# Side-chain substitutions in a minibinder against a Neoptera polysaccharide biosynthesis domain-containing protein

The target was a polysaccharide biosynthesis domain-containing protein from Neoptera, or possibly one domain of it: MKILCSVDPKHLKLTPHDDLIYKSFREVFPNLSIAKLNEDEMKSPEGKNKWRPFCEQFKDIIEDYSMGTLLRADCTDEYSEQNSILATRIQFYAIELARNREGLNDLIRQKFKPKKLTKNS

The starting design was a helical minibinder of 77 residues: SREALRRELMRRARDIAMDIFEEYPMGMGFEEMVNRVLGRAEPEIREKLGEEVTEEELRRIVERGIKLAMLKRMANQ

The two are predicted to dock like this:
């Protein structure tokens, strides 16, 4: 993507339902640390059991909710084999919205140019 | 070694995933993607790692292969 954009991440829209996604996410995961995700915890039976009902509430709301995508594990680094998690699109939306709104993606914007990364608009 | 063999099989799963991405450019659901790659990769994985390889290890190899394919596609854009 080549858009020269001076956009504050806290106001970046990813879906038409961002407020619902974020509010629901923090209701279900009020204390989940999202700066650096633990893939093993996320993919554990306990983790999957907690994520599944959250994700399924968006089945008729977010068209691509169950599609596969990549999610950065550490929000301060670029995608790499070590810094990526295969996840569903709704997991990506929930985590990246929270990262954006809670100021965690401000750091990567300063450190790495937002190029070739999907903006998920 | 077994570790090296597992790494080779992850790369095979990556290549299979790349083929599937080309066949279905509109995308697909996460579980459908895993199932399609697993269906093509499972015979070779069991041949090289043994028939007693668990479903969990099969899926882990396939998911890691899919991850590598997505990273490769991202780098090629």
């Amino acid at each position: 993507m080549k858009i020269l954009c001076s956009v504050d991440p806290k106001h970046l829209k990813l879906t038409p339902h961002d407020d619902l996604i974020y509010k629901s996410f923090r209701e279900v995961f009020p204390n989940l640390s999202i700066a650096k995700l633990n893939e093993d915890e996320m993919k554990s039976p306990e983790g999957k059991n907690k994520w599944r009902p959250f994700c399924e509430q968006f089945k008729d709301i977010i068209e691509d909710y169950s599609m596969g995508t990549l999610l950065r594990a550490d929000c301060t680094d670029e995608y790499s084999e070590q810094n990526s998690i295969l996840a569903t699109r709704i997991q990506f939306y929930a985590i990246e919205l929270a990262r954006n709104r809670e100021g965690l993606n401000d750091l990567i914007r300063q450190k790495f140019k937002p190029k070739k990364l999907t903006k998920n608009s | 070694s077994r570790e090296a063999l597992r790494r080779e099989l992850m790369r095979r799963a990556r290549d299979i995933a790349m083929d599937i991405f080309e066949e279905y450019p509109m995308g697909m659901g996460f579980e459908e993607m895993v199932n399609r790659v697993l269906g093509r990769a499972e015979p070779e994985i069991r041949e090289k790692l043994g028939e007693e390889v668990t479903e969990e290890e099969l899926r882990r190899i396939v998911e890691r292969g899919i991850k590598l394919a997505m990273l490769k596609r991202m780098a090629n854009q």

The target site included strand residues Gly68 to Leu70 and Ser84 to Thr88, an uncharged and partly hydrophobic surface. Target loops contributed Ser66, Met67 and Tyr79 to Glu81, while helices supplied Pro45 and the charged Glu39, Asp40, Lys43 and Lys48.

All structures and binding outcomes described here were predicted rather than measured. Each trial altered the best design so far, termed the parent sequence.

## Met28Gln

Met28, in a binder loop, only grazed target Met67 and Gly68. With glutamine in its place, predicted affinity was raised relative to the parent sequence, and the substitution was carried forward. Gln28 touched the same residues just as lightly, so the contacts did not explain the gain.

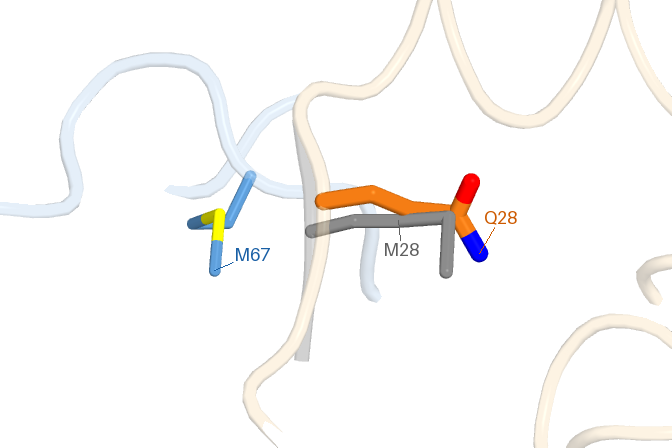
Met28Gln beside target Met67, with the old side chain gray, the new one orange and the target blue. Here and below, any dashes link polar atoms that lie close in one sampled model; a bond that most other predictions lack is treated as absent in the text.

## Leu71His+Gln77Asn

Leu71, in the binder's third helix, rested against target Leu70, Ser80 and Glu81, while the terminal Gln77 brushed target Lys119. Predicted binding deteriorated sharply versus the parent sequence. His71 kept the packing and hydrogen-bonded to target Ser80 and Ser84, and Asn77 made no lasting contact. However, the pose shifted, and binder Arg7 and Lys67 lost their bonds to target Glu81. A polar ring may have suited this patch poorly, although neither substitution was tested alone.

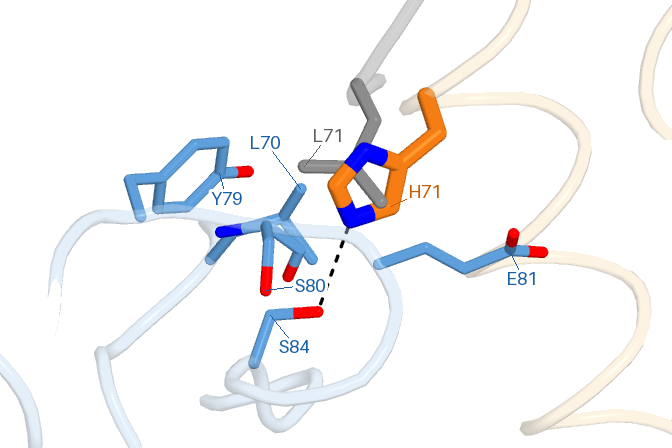
Leu71His among target Leu70, Tyr79, Ser80, Glu81 and Ser84.

## Arg64Lys

Arg64, in the binder's third helix, had no stable target contact in the parent sequence. Exchanging it for lysine did essentially nothing to predicted binding. Lys64 preserved the charge and likewise found no partner.

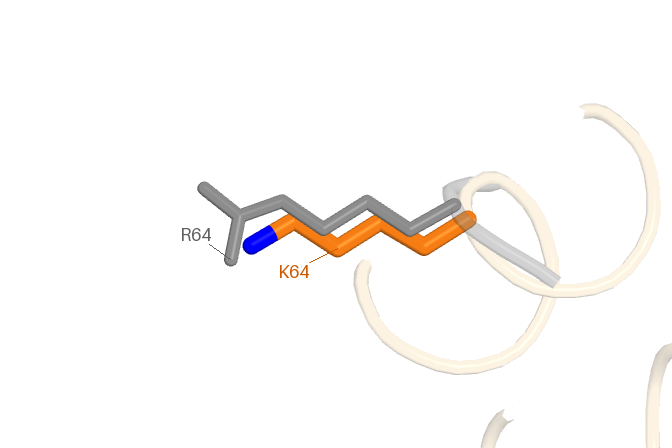
Arg64Lys, with no target residue near enough to be drawn.

## Ile66Arg+Lys67Glu

In the same helix, Ile66 lay against target Leu86, while Lys67 contacted target Leu70 and hydrogen-bonded to the target backbone at Glu81 and Ser84. Relative to the parent sequence, predicted affinity was greatly lowered. The variant could not be placed reliably on the target. Either a charge facing leucine or the neighboring charge reversal might have been responsible.

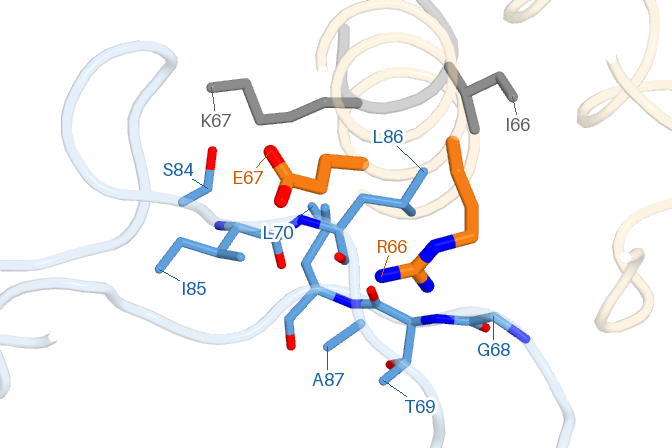
Ile66Arg+Lys67Glu laid onto the parent pose, near target Leu70, Ser84, Ile85 and Leu86.

## Lys67Glu

This trial replaced only binder Lys67, the hydrogen-bond donor to target Glu81 and Ser84. Modelled binding held steady versus the parent sequence, which was retained. Glu67 contacted target Leu70, Ile85 and Leu86 and bonded to the Leu86 backbone, perhaps offsetting its proximity to target Glu39 and the loss of binder Arg7's salt bridge. The preceding loss therefore seemed to require Ile66Arg, alone or in combination.

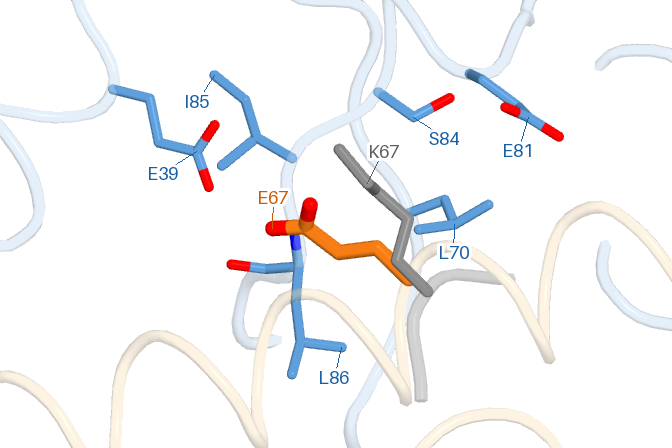
Lys67Glu with target Glu39, Leu70, Glu81 and Ser84 to Leu86.

## Lys67Met

Binder Lys67, which also leaned on target Leu70 and Ser84, was next changed to methionine. Predicted binding improved over the parent sequence, and the substitution was adopted. Met67 gave up the hydrogen bonds and settled against target Leu70, Glu81 and Ser84. Binder Arg7 lost its salt bridge, but binder Arg60 reached target Lys43, and binder Arg64 gained a salt bridge to target Glu39 and a hydrogen bond to the target Glu81 backbone. A flexible, uncharged side chain probably seated the helix better on this partly hydrophobic surface.

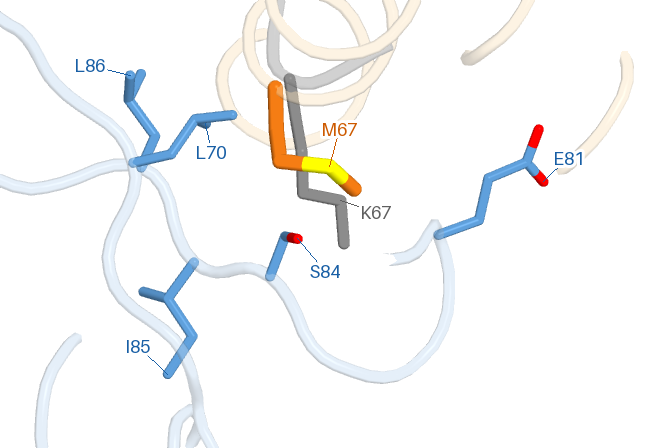
Lys67Met with target Leu70, Glu81 and Ser84 to Leu86.

## Gly29Pro

The binder's loop residue Gly29 skimmed target Ser66 and Met67. Proline made essentially no difference to computed binding and was not kept. Pro29 rested on target Met67, a contact that apparently added little.

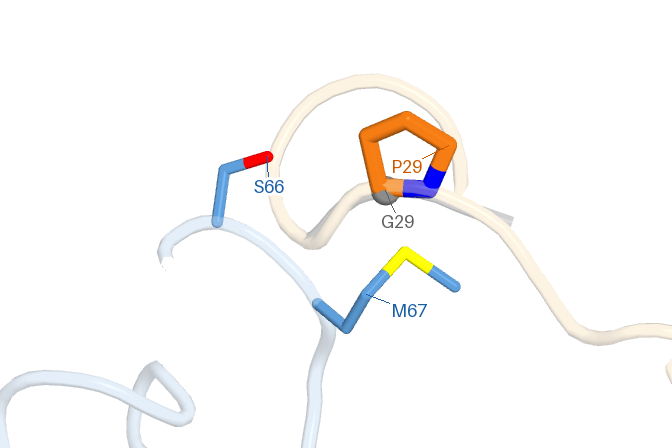
Gly29Pro beside target Ser66 and Met67.

## Glu63Leu+Met74Phe

On the binder's third helix, Glu63 contacted target Leu86 and formed a salt bridge with target Lys43, whereas Met74 scarcely reached target Leu70. Predicted affinity fell far below that of the parent sequence. Phe74 met target Tyr79, but Leu63 only grazed target Leu86, and binder Arg60 lost its contacts with target Asp40 and Lys43. Removing an acid beside the target's lysines was a plausible cause, though this pair could not establish it.

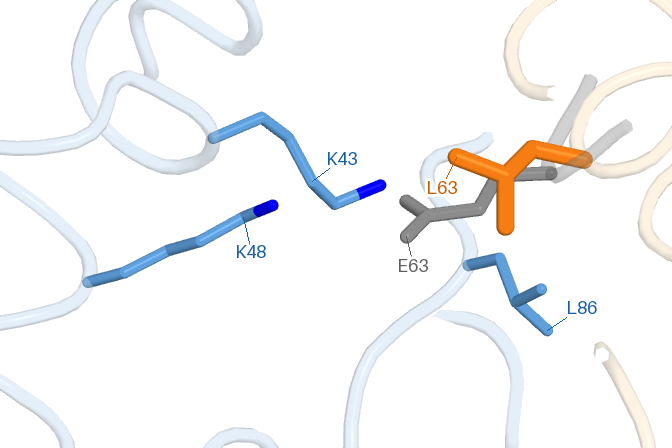
Glu63Leu with target Lys43, Lys48 and Leu86.

## Gly29Trp

Binder Gly29, in marginal contact with target Ser66 and Met67, was replaced by tryptophan. Predicted binding held steady, and the parent sequence stood. Trp29 spread over target Tyr65, Ser66 and Met67, while binder Met70 left target Leu86. As with proline, extra contact along this loop seemed to bring no net benefit.

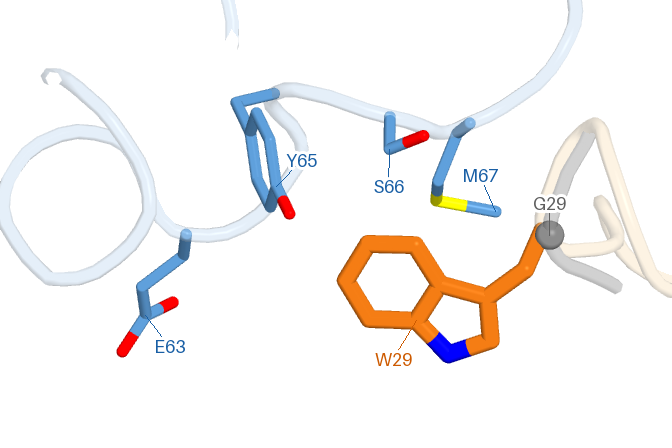
Gly29Trp near target Glu63, Tyr65, Ser66 and Met67.

## Gly27Pro+Phe30Glu

The binder's loop residue Gly27 lightly touched target Met67. Phe30, in its second helix, shared a backbone hydrogen bond with target Ser66 and covered target Gly68, Leu86, Ala87 and Thr88. The effect of the pair was to improve predicted binding, and this variant became the parent sequence.

Pro27 remained peripheral, and Glu30 kept all the earlier contacts except target Ala87. Binder Glu63 gained a salt bridge to target Lys48, while binder Met70 lost some packing. Proline may have stiffened the loop, and glutamate may have suited nearby target Lys43, but their contributions could not be separated.

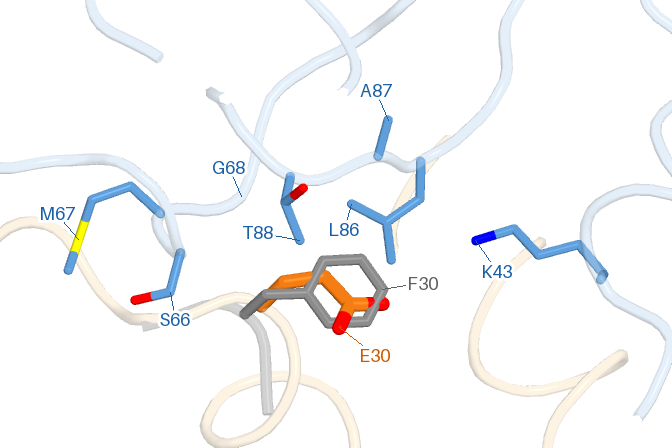
Phe30Glu with target Lys43, Ser66, Gly68 and Leu86 to Thr88.

## Glu30Asp+Glu63Ser

Both binder glutamates lay against target Leu86, and Glu63 also contacted target Lys43 and paired with target Lys48. Relative to the parent sequence, computed affinity was greatly lowered. Asp30 retained the backbone bond to target Ser66, and Ser63 hydrogen-bonded to target Lys43, but the salt bridge and both contacts with target Leu86 disappeared. The shorter side chains probably lacked the necessary reach.

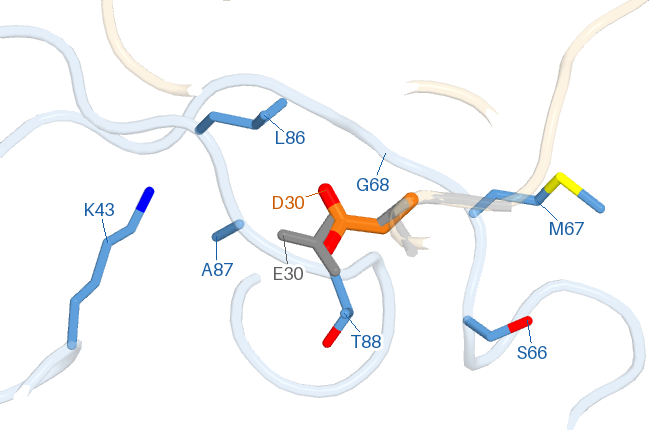
Glu30Asp with target Lys43, Ser66, Gly68, Leu86 and Thr88.

## Gln77Arg

The binder's terminal Gln77 had no persistent target contact in the parent sequence. Arginine left predicted binding steady and was not retained. It too found no partner, consistent with a position outside the interface.

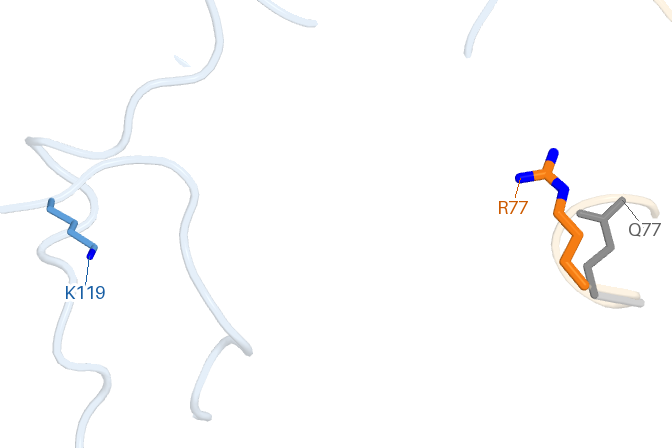
Gln77Arg and target Lys119.

## Leu71Tyr

Binder Leu71 sat among target Leu70, Tyr79, Ser80 and Glu81. Tyrosine did essentially nothing to modelled binding, leaving the parent sequence in place. The ring kept all these partners, suggesting room for a larger residue, although binder Arg64 and Met67 lost contact with target Glu81.

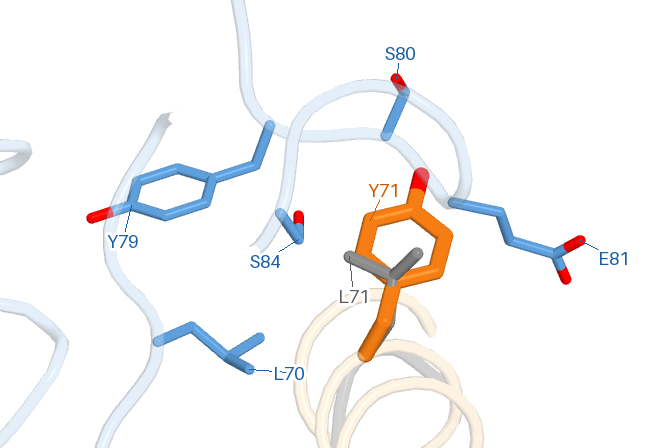
Leu71Tyr among target Leu70, Tyr79, Ser80 and Glu81.

## Glu63Leu

Binder Glu63, lying against target Lys43 and Leu86 and paired with target Lys48, was now substituted alone. Predicted affinity was much lower than for the parent sequence. Leu63 formed no salt bridge and hardly reached target Lys43 or Leu86. A new bridge from binder Glu30 to target Lys43 did not compensate. Glutamate apparently supplied both charge and fit, and its removal could account for the earlier losses involving this position.

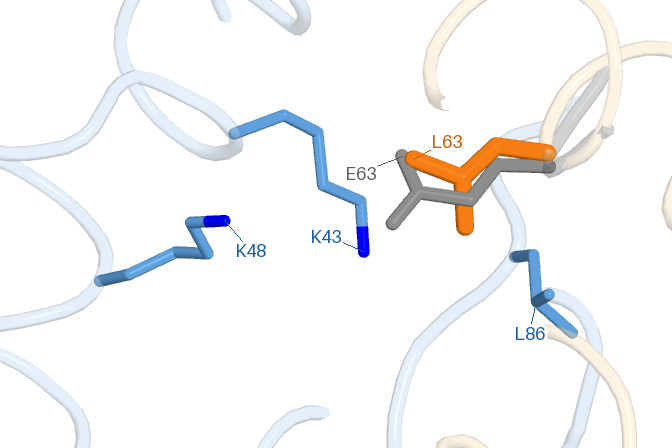
Glu63Leu beside target Lys43, Lys48 and Leu86.

## Ile66Asn

Binder Ile66 made a hydrophobic contact with target Leu86. With asparagine, predicted binding deteriorated versus the parent sequence. Asn66 only brushed that leucine, binder Glu30 lost packing, and binder Gln28 lost a backbone hydrogen bond it had by then formed with target Gly68. New salt bridges elsewhere did not offset this, suggesting that target Leu86 needed a nonpolar partner here.

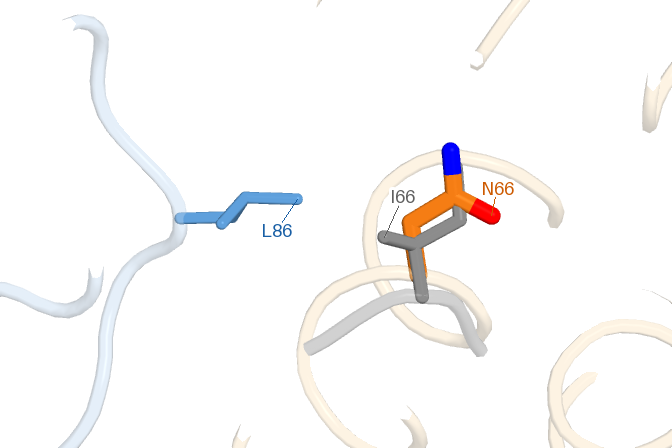
Ile66Asn facing target Leu86.

## Met70Leu

Met70, in the binder's third helix, rested on target Thr69 and Leu70. Leucine had essentially no effect on predicted binding and was not adopted. It kept both contacts, so either hydrophobic side chain appeared adequate.

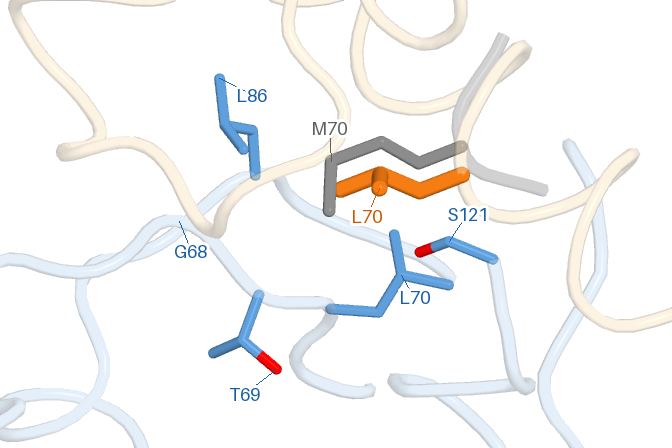
Met70Leu with target Gly68, Thr69, Leu70 and Leu86.

## Glu56Phe+Arg64Lys

Early in the binder's third helix, Glu56 touched target Pro45. Binder Arg64 paired with target Glu39 and bonded to the target Glu81 backbone. Predicted affinity was neither raised nor lowered, and the parent sequence was kept. Phe56 still met the proline, and Lys64 preserved the salt bridge without the backbone bond, suggesting that charge mattered more.

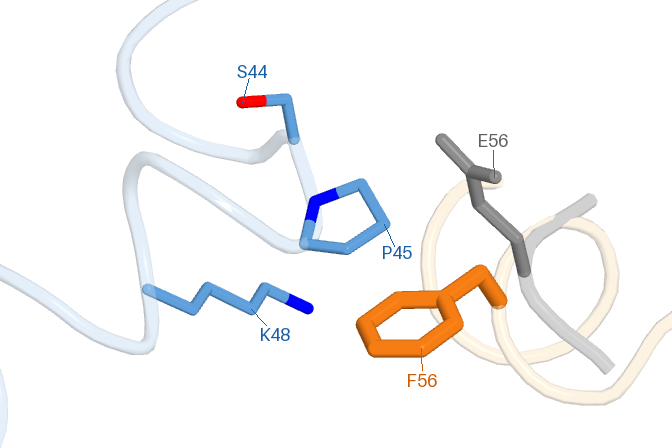
Glu56Phe near target Ser44, Pro45 and Lys48.

## Arg64Leu

Binder Arg64, linking target Glu39 and Glu81, was then changed to leucine. Computed binding deteriorated versus the parent sequence. Leu64 lost both polar interactions and merely grazed target Glu39. Together with the tolerance of lysine, this pointed to the value of a positive charge.

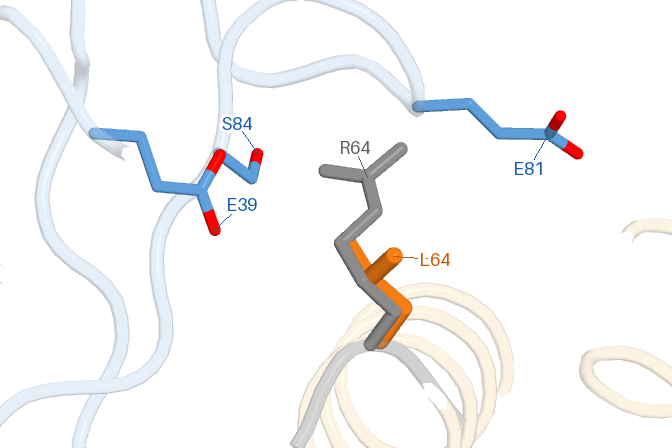
Arg64Leu with target Glu39, Glu81 and Ser84.

## Met33Phe+Leu71Met

Met33, in the binder's second helix, lay over target Gly68, while binder Leu71 contacted target Leu70 and Tyr79 to Glu81. The pair reduced predicted binding relative to the parent sequence. Phe33 made no stable contact, Met71 kept only target Ser80 and Glu81, and binder Gln28 lost its backbone bond. Poorer fit at either position could have been the cause.

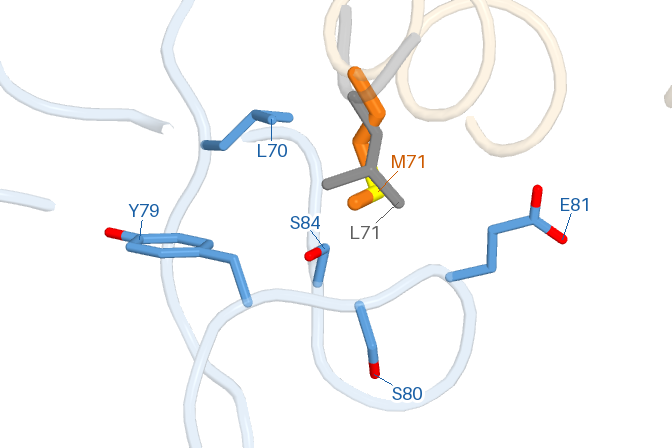
Leu71Met among target Leu70, Tyr79, Ser80 and Glu81.

## Gly27Pro+Met28Gln+Phe30Glu+Lys67Met

The best design carried these four substitutions and was predicted to bind far better than the start, through a confidently modelled interface: SREALRRELMRRARDIAMDIFEEYPMPQGEEEMVNRVLGRAEPEIREKLGEEVTEEELRRIVERGIMLAMLKRMANQ

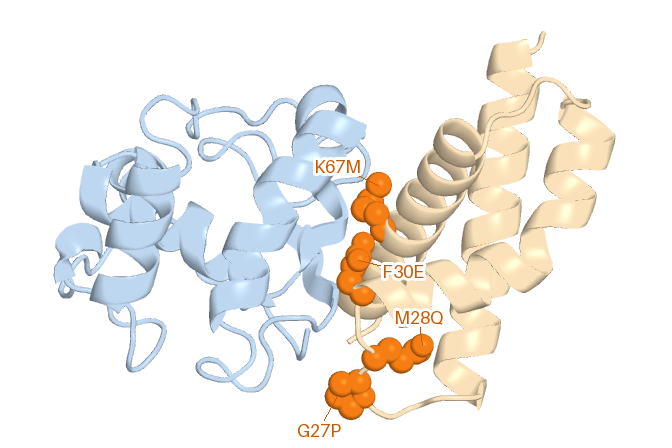
The final complex, with the target pale blue, the binder pale orange and the substituted side chains as orange spheres.

The predictions favored a binder whose third helix laid nonpolar side chains across the target's strands. Binder Ile66 faced target Leu86, while binder Met67, methionine or leucine at 70, and leucine or tyrosine at 71 gathered around target Leu70. Complementary charges flanked this patch, above all binder Glu63 near target Lys43 and Lys48, along with arginine or lysine at 64 opposite target Glu39. Binder Arg60 paired with target Asp40 but was never varied. Binder Gln28 and Glu30 added backbone hydrogen bonds to target Gly68 and Ser66, respectively.

The predictions disfavored replacing binder Glu63, placing a polar residue at 66 or removing the charge at 64. Histidine or methionine at binder position 71, aspartate at 30 and phenylalanine at 33 were suspect only from paired substitutions, and the changes tried at 29, 56 and 77 offered no predicted advantage.